# Editing a minibinder against 2-deoxyglucose-6-phosphate phosphatase

The target is 2-deoxyglucose-6-phosphate phosphatase from Pentapetalae.

Target sequence: MSVERTLKKLVSGVILDLDGTLLNTDGIVSEILKVFLVKYGKQWDGREAPHIVGKTPTEAAAAVVEDYGLPLSTDEFLSQFYPMLSDQWRNIKAVPGANRLINHLRGHGVPMALASNSSRSNIEAKIFHHAGWKESFSAIVGGDEVKAGKPSPEIFLEAAKRLNMDPSSFLVIEDSM

Starting binder: MRIRVEVIIEARPGRLIRIPLRRKDKDKEKKNRVVIKGIDKDNKLVPLGEVNLDELDFDFIEEEE

Modelled complex:
Amino acid sequence: MSVERTLKKLVSGVILDLDGTLLNTDGIVSEILKVFLVKYGKQWDGREAPHIVGKTPTEAAAAVVEDYGLPLSTDEFLSQFYPMLSDQWRNIKAVPGANRLINHLRGHGVPMALASNSSRSNIEAKIFHHAGWKESFSAIVGGDEVKAGKPSPEIFLEAAKRLNMDPSSFLVIEDSM
Amino acid sequence: MRIRVEVIIEARPGRLIRIPLRRKDKDKEKKNRVVIKGIDKDNKLVPLGEVNLDELDFDFIEEEE
């Protein structure tokens, strides 16, 4: 009587998240933020900042400025914090299995898009040191290129649009947290 | 009754990549887990299952016509 049914989902392309999915970025951001906050007499208390996760860079910056009461505009925060982060982007490693996935899909001619709440320029800088990645993505959509970032579906719909493919023909792969 | 989801990627006619999905293991929170989702007719993200990218096993199926 126990029956297992297999449901098949047919897709023609893949949309991939970046941070936490293809790149192991969590620890570096926290370390740099800790150093930054000390400069302004603030203390990072080690707790996760969940209203930052999944936000665009501008939204995340605004949340940090507000949460820690920094005497900075969002733009001033980004102009100071970004160089500290960008110095570490070459050190962010691919998630185990990420290179194999990307290479496999590319080798089979599967259209791929990258969709991330990071700005377009940040995405390109993060993937610059990962050979073959930029060439593998037929579309790259940053959080600054849509009205609402994740968890809104808008960024995935935009990626599908840029590939001229129906959104329902895509598999989305993203971080569970 | 138990339902298992299998994703089939067909970028070219007759060239299929099969990704069997597993349900989340309640006993373990494995590192590097990602969620596999589809987009439905109403443009909503629908979770299909989870995988560990490092443990993905790609099945290639070539259909002859």

All structures and binding outcomes here are computed, and none has been checked by experiment.

Mutant 1. Following V7M/E10V, the binder is predicted to bind about as strongly as the starting design, which remains the reference for comparison. Met7 rests against target Leu171, as valine did. Val10 keeps the main-chain hydrogen bond to target Val11, loses one to Ser12 and gains contact with Leu10. Both positions lie in the binder's first strand, whose backbone pairing with the target appears to tolerate these side chains.

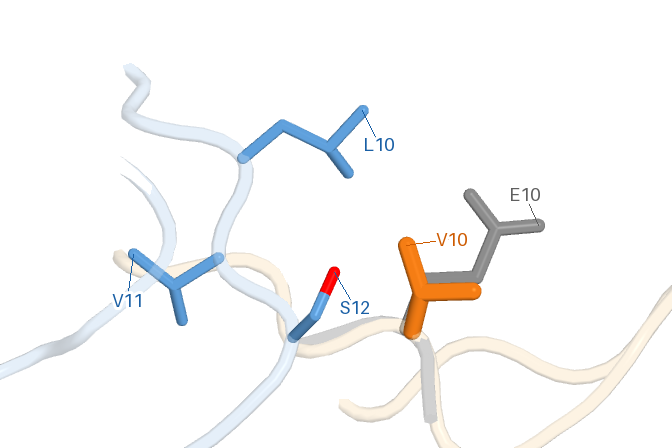
E10V beside target Leu10, Val11 and Ser12, with the old side chain gray, the new one orange and target residues blue. Throughout, dashed lines are the polar contacts of just the one model drawn; the discussion ignores those that don't recur across predictions.

Mutant 2. The R4K/E10P variant's predicted affinity is essentially maintained, and the reference stays. Lys4 preserves arginine's charge, its contact with target Glu4 and its backbone bonds to Arg5 and Leu7. Proline has no amide hydrogen to donate, and Pro10 gives up both hydrogen bonds while settling against target Leu10. This end of the strand pairing seems dispensable.

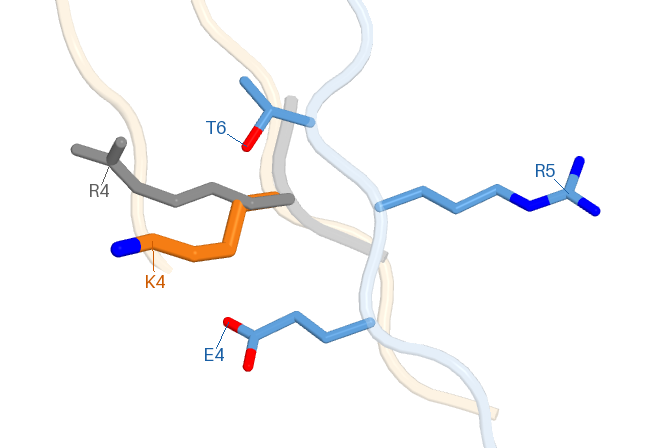
R4K with target Glu4, Arg5 and Thr6.

Mutant 3. When R33T/D54S is introduced, modelled binding holds steady, leaving the reference unchanged. Binder position 33, in the third strand, only grazes target Asp175 and Ser176 with either residue. Loop residue Ser54 retains aspartate's packing and backbone bond with target Pro96, suggesting that a negative charge is unnecessary there.

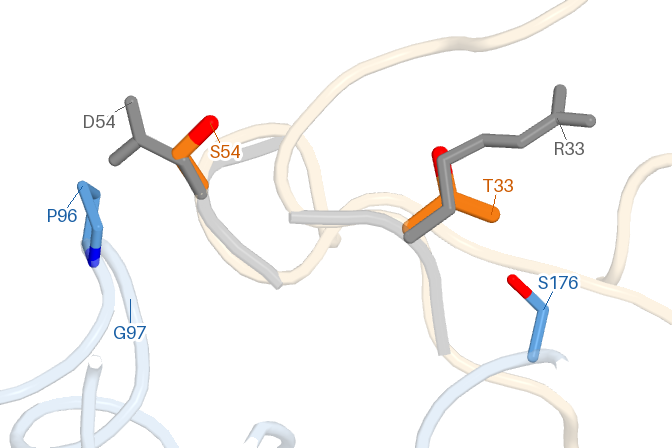
D54S and R33T with target Pro96, Gly97 and Ser176.

Mutant 4. I8V/E10P leaves computed binding level with the reference and is not kept. The shorter Val8 loses contact with target Lys8 but still meets Leu10 and bonds to the backbone of Lys9 and Val11. Pro10 again forfeits its hydrogen bonds, with little apparent cost.

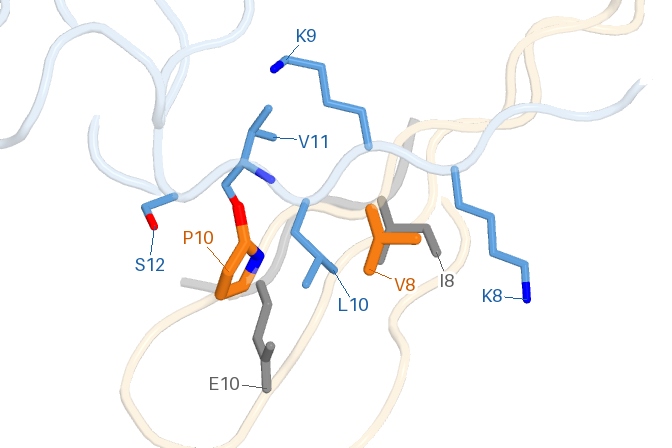
I8V and E10P along target Lys8 through Ser12.

Mutant 5. For N32P/K37Y, we would expect much stronger binding, and this mutant becomes the reference. In a binder loop, Asn32 lay against target Val95; Pro32 instead makes a backbone hydrogen bond to Ser176, while neighboring Arg33 bonds to the backbone of target Gly20. In the third strand, Tyr37 trades lysine's salt bridge with target Glu174 for added packing on Val172. Proline's rigidity may position the start of this strand, though the pair does not separate the two contributions.

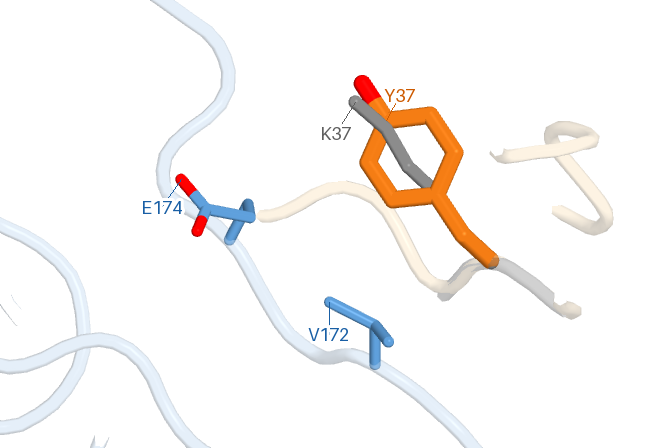
K37Y with target Val172 and Glu174.

Mutant 6. After E10D/L53M, the binder is predicted to bind far more weakly, so the reference stands. Asp10 has no stable target contact. Loop residue Met53 reaches target Thr21 and Val95 but loses leucine's contact with Ala98 and its backbone bond to Arg100. Since position 10 tolerated losing its hydrogen bonds earlier, the flexible methionine is the likelier cause.

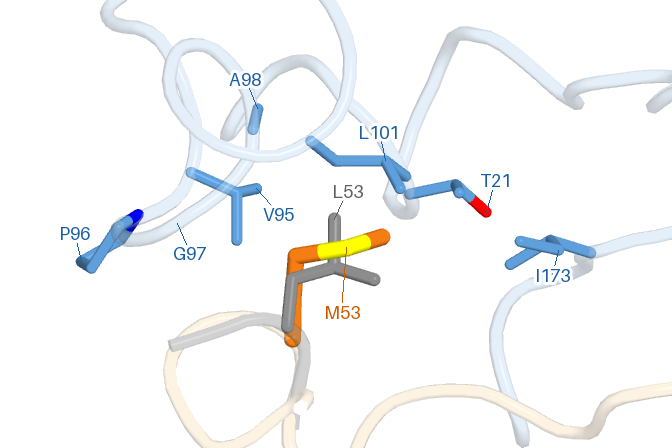
L53M among target Thr21, Val95, Gly97, Ala98 and Leu101.

Mutant 7. The I3V/R33K variant's computed affinity drops sharply, and it is discarded. Val3, in the first strand, sits against target Leu7, which isoleucine only brushed. Lys33 keeps the charge but loses arginine's bond to target Gly20 and one of two bonds to Ser176; binder Pro32 also releases Ser176. Threonine was tolerated at 33 before these bonds formed, so any need for arginine may be specific to the newer arrangement.

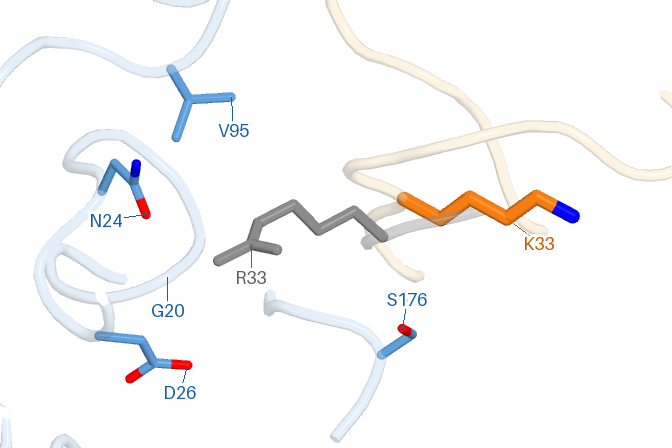
R33K near target Gly20, Asn24, Asp26, Val95 and Ser176.

Mutant 8. When E6P/L56I enters the reference, predicted binding declines steeply, and neither edit is kept. Loop residue Ile56 preserves the backbone bond to target Arg100. Pro6 loses glutamate's main-chain bonds to target Leu7 and Lys9 and shifts toward Val3 and Glu4, while binder Arg2 and Arg4 also lose backbone bonds. A proline in mid-strand probably disrupts the pairing in a way that one at position 10 does not.

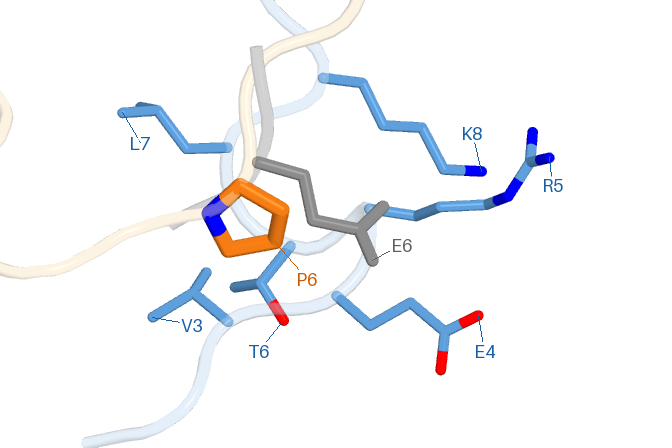
E6P along target Val3 through Lys8.

Mutant 9. With I9L/F60A, modelled binding deteriorates greatly, and the reference is retained. Leu9 keeps isoleucine's contacts with target Val11 and Val110 and adds Val14. In the fifth strand, Ala60 loses phenylalanine's contact with target His108. That loss could be responsible, as could removing a beta-branched residue, which favors strand geometry, from position 9.

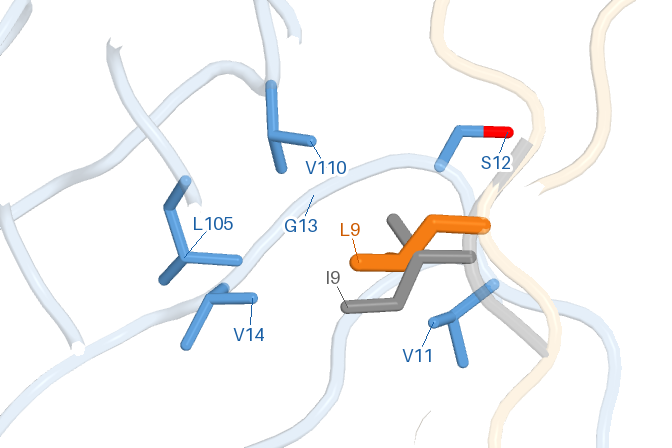
I9L near target Val11, Val14, Leu105 and Val110.

Mutant 10. For I9M/V35K, binding is expected to be far weaker than that of the reference, which stays. Met9 extends to target Val14 and Leu105. Third-strand Lys35 retains valine's backbone bond to target Glu174 and contact with Ser176, while binder Ile17 loses target His104. The contacts offer no clear explanation, although both edits remove beta-branched strand residues.

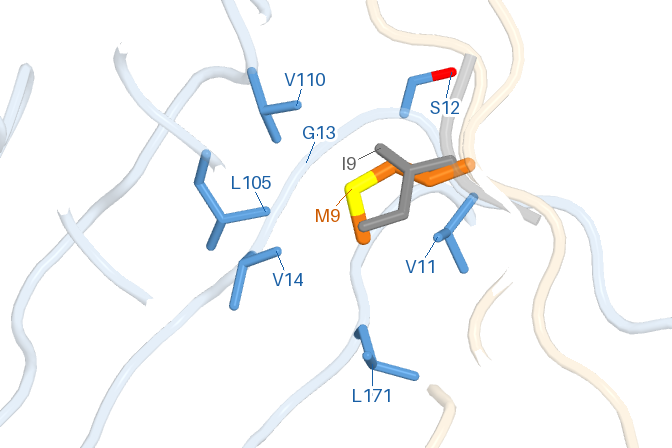
I9M near target Val11, Val14, Leu105, Val110 and Leu171.

Mutant 11. Following R2K/Y37K, the binder is predicted to bind about as well as the reference, which is unchanged. Lys2 keeps the backbone bonds to target Val3 and Arg5 but loses contact with Glu4. Lys37 restores the salt bridge with target Glu174 and gives up tyrosine's packing on Val172. This near-reversion points to Pro32 as the main source of mutant 5's gain. Binder Arg33 also loses its bond to target Gly20, so that bond appears inessential.

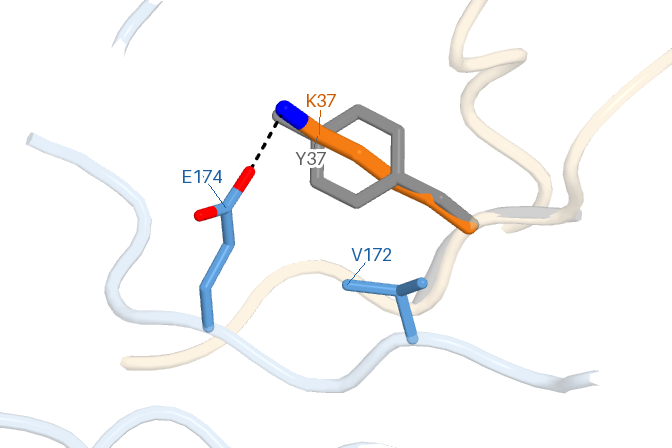
Y37K with target Val172 and Glu174.

Mutant 12. The I8F/F58M variant's predicted affinity decreases, and it is set aside. Phe8 keeps its backbone bonds but leans on target Lys8 instead of Leu10. Loop residue Met58 still meets target Leu101 and His104 but loses Arg100. A broad aromatic ring may cover this helix better, though the edit at position 8 could also contribute.

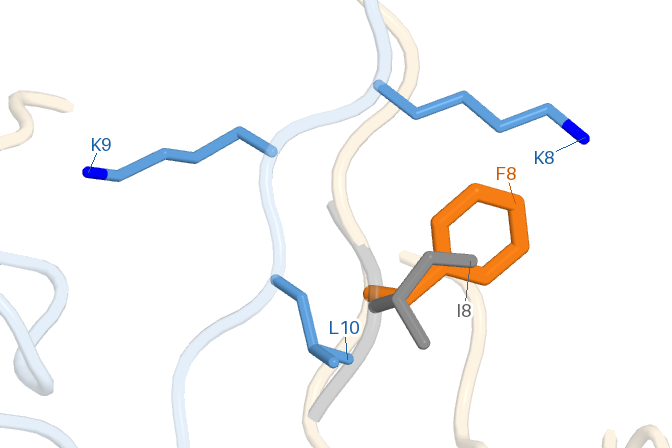
I8F with target Lys8, Lys9 and Leu10.

Mutant 13. When E6Y/R33L is introduced, computed binding falls markedly, and the reference remains. Tyr6 still touches target Thr6 and bonds to Leu7, but loses the backbone bond to Lys9. Leu33, whose side chain cannot hydrogen-bond, loses target Gly20 and one bond to Ser176, and binder Pro32 again releases Ser176. Both changes echo earlier losses, so either may be responsible.

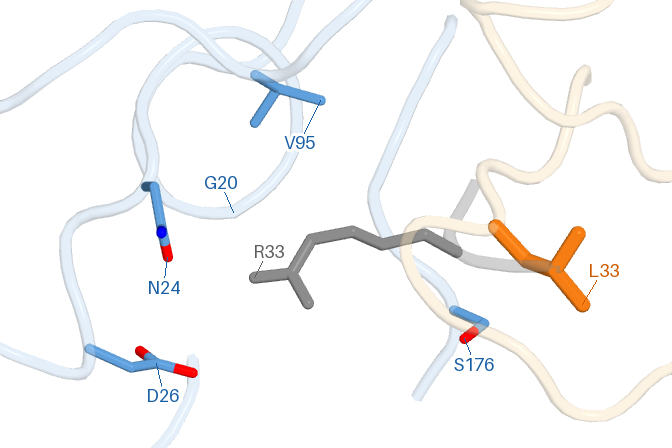
R33L near target Gly20, Asn24, Asp26, Val95 and Ser176.

Mutant 14. N43Y/F60V improves predicted binding and becomes the reference. In the fourth strand, Tyr43 keeps asparagine's contact with target Leu157 and adds Pro167, a nonpolar surface suited to an aromatic ring. Val60 maintains contact with target His108, as alanine did not, and binder Arg15 now meets that histidine too. Both edits are plausible contributors.

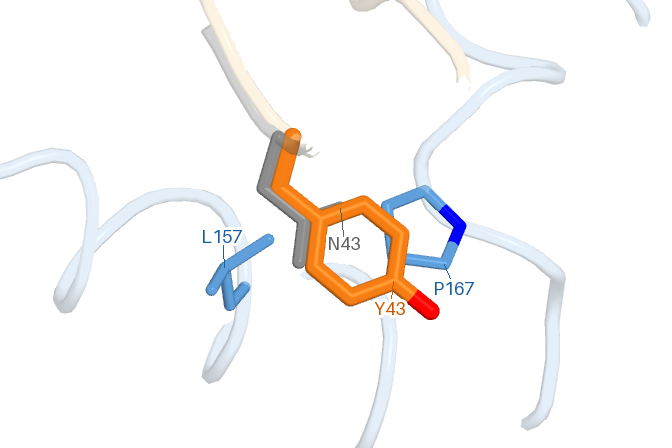
N43Y with target Leu157 and Pro167.

Mutant 15. For I3R/L56F, we would expect much weaker binding, so the reference is kept. Arg3 only grazes target Arg5, placing like charges close together. Phe56 retains the backbone bond to target Arg100 and adds contact with Leu101, but binder Arg15 and Ile17 lose target His108 and His104, respectively. The larger ring may disturb the fit against this helix.

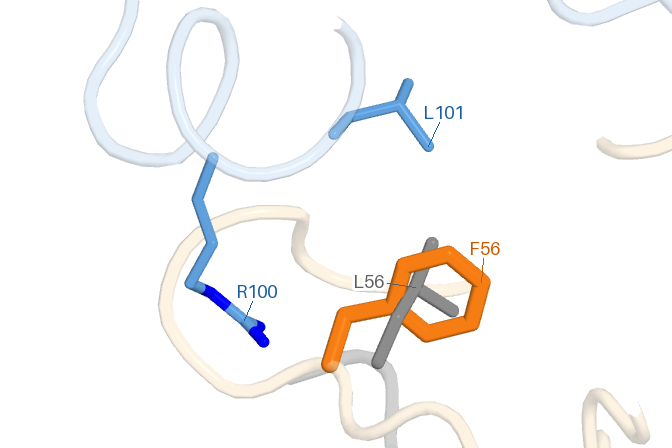
L56F with target Arg100 and Leu101.

Mutant 16. After L45M/D54Y, the binder is predicted to bind far more weakly, and the mutant is dropped. Fourth-strand Met45 meets target Phe156 and Val172 as leucine did, though binder Tyr37 loses its packing on Val172. Tyr54 exchanges the backbone bond to target Pro96 for one to Arg100. Serine preserved the Pro96 bond, which suggests that bulk here displaces the loop.

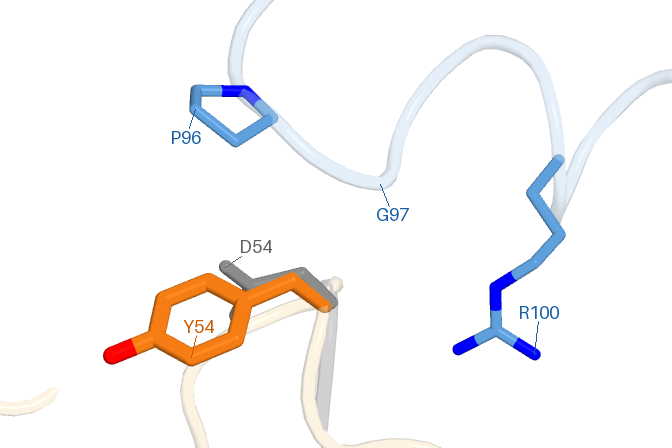
D54Y with target Pro96, Gly97 and Arg100.

The best design is mutant 14, which carries N32P/K37Y/N43Y/F60V. It is predicted to bind far more strongly than the starting binder, through a confidently modelled interface.

Final binder: MRIRVEVIIEARPGRLIRIPLRRKDKDKEKKPRVVIYGIDKDYKLVPLGEVNLDELDFDVIEEEE

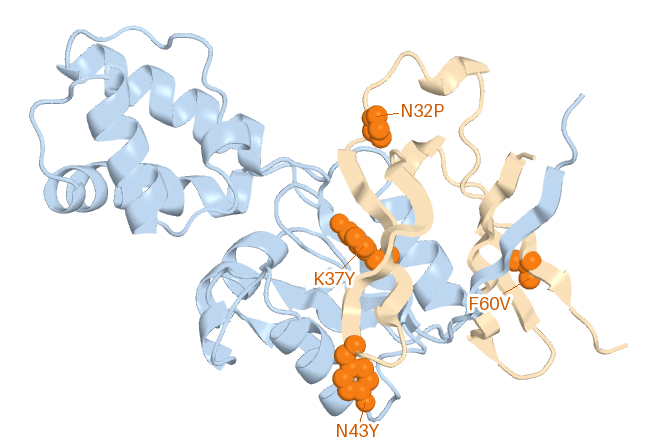
The final complex, with the target pale blue, the binder pale orange and side chains that differ from the start as orange spheres.

The predictions favor a binder that pairs with two target strands: binder residues 2 to 10 along target Val3 to Val11, and 33 to 37 along Val172 to Ser176. They favor Glu6 within the pairing, beta-branched Ile9 and Val35, and Pro32 with Arg33 beside target Ser176. Position 10 accepts valine or proline, and 37 accepts tyrosine or lysine.

Nonpolar side chains cover the surrounding target surface: binder Tyr43 on Leu157 and Pro167, Leu45 on Phe156 and Val172, Leu53 and Phe58 on the helix bearing Leu101, and Val60 on His108. A small polar residue at 54 preserves the backbone bond to target Pro96. The predictions argue against proline in mid-strand, large aromatics at 54 or 56, alanine at 60, and methionine at 9, 53 or 58, even where it adds contacts. Because the edits came in pairs, each of these single-position preferences remains an inference.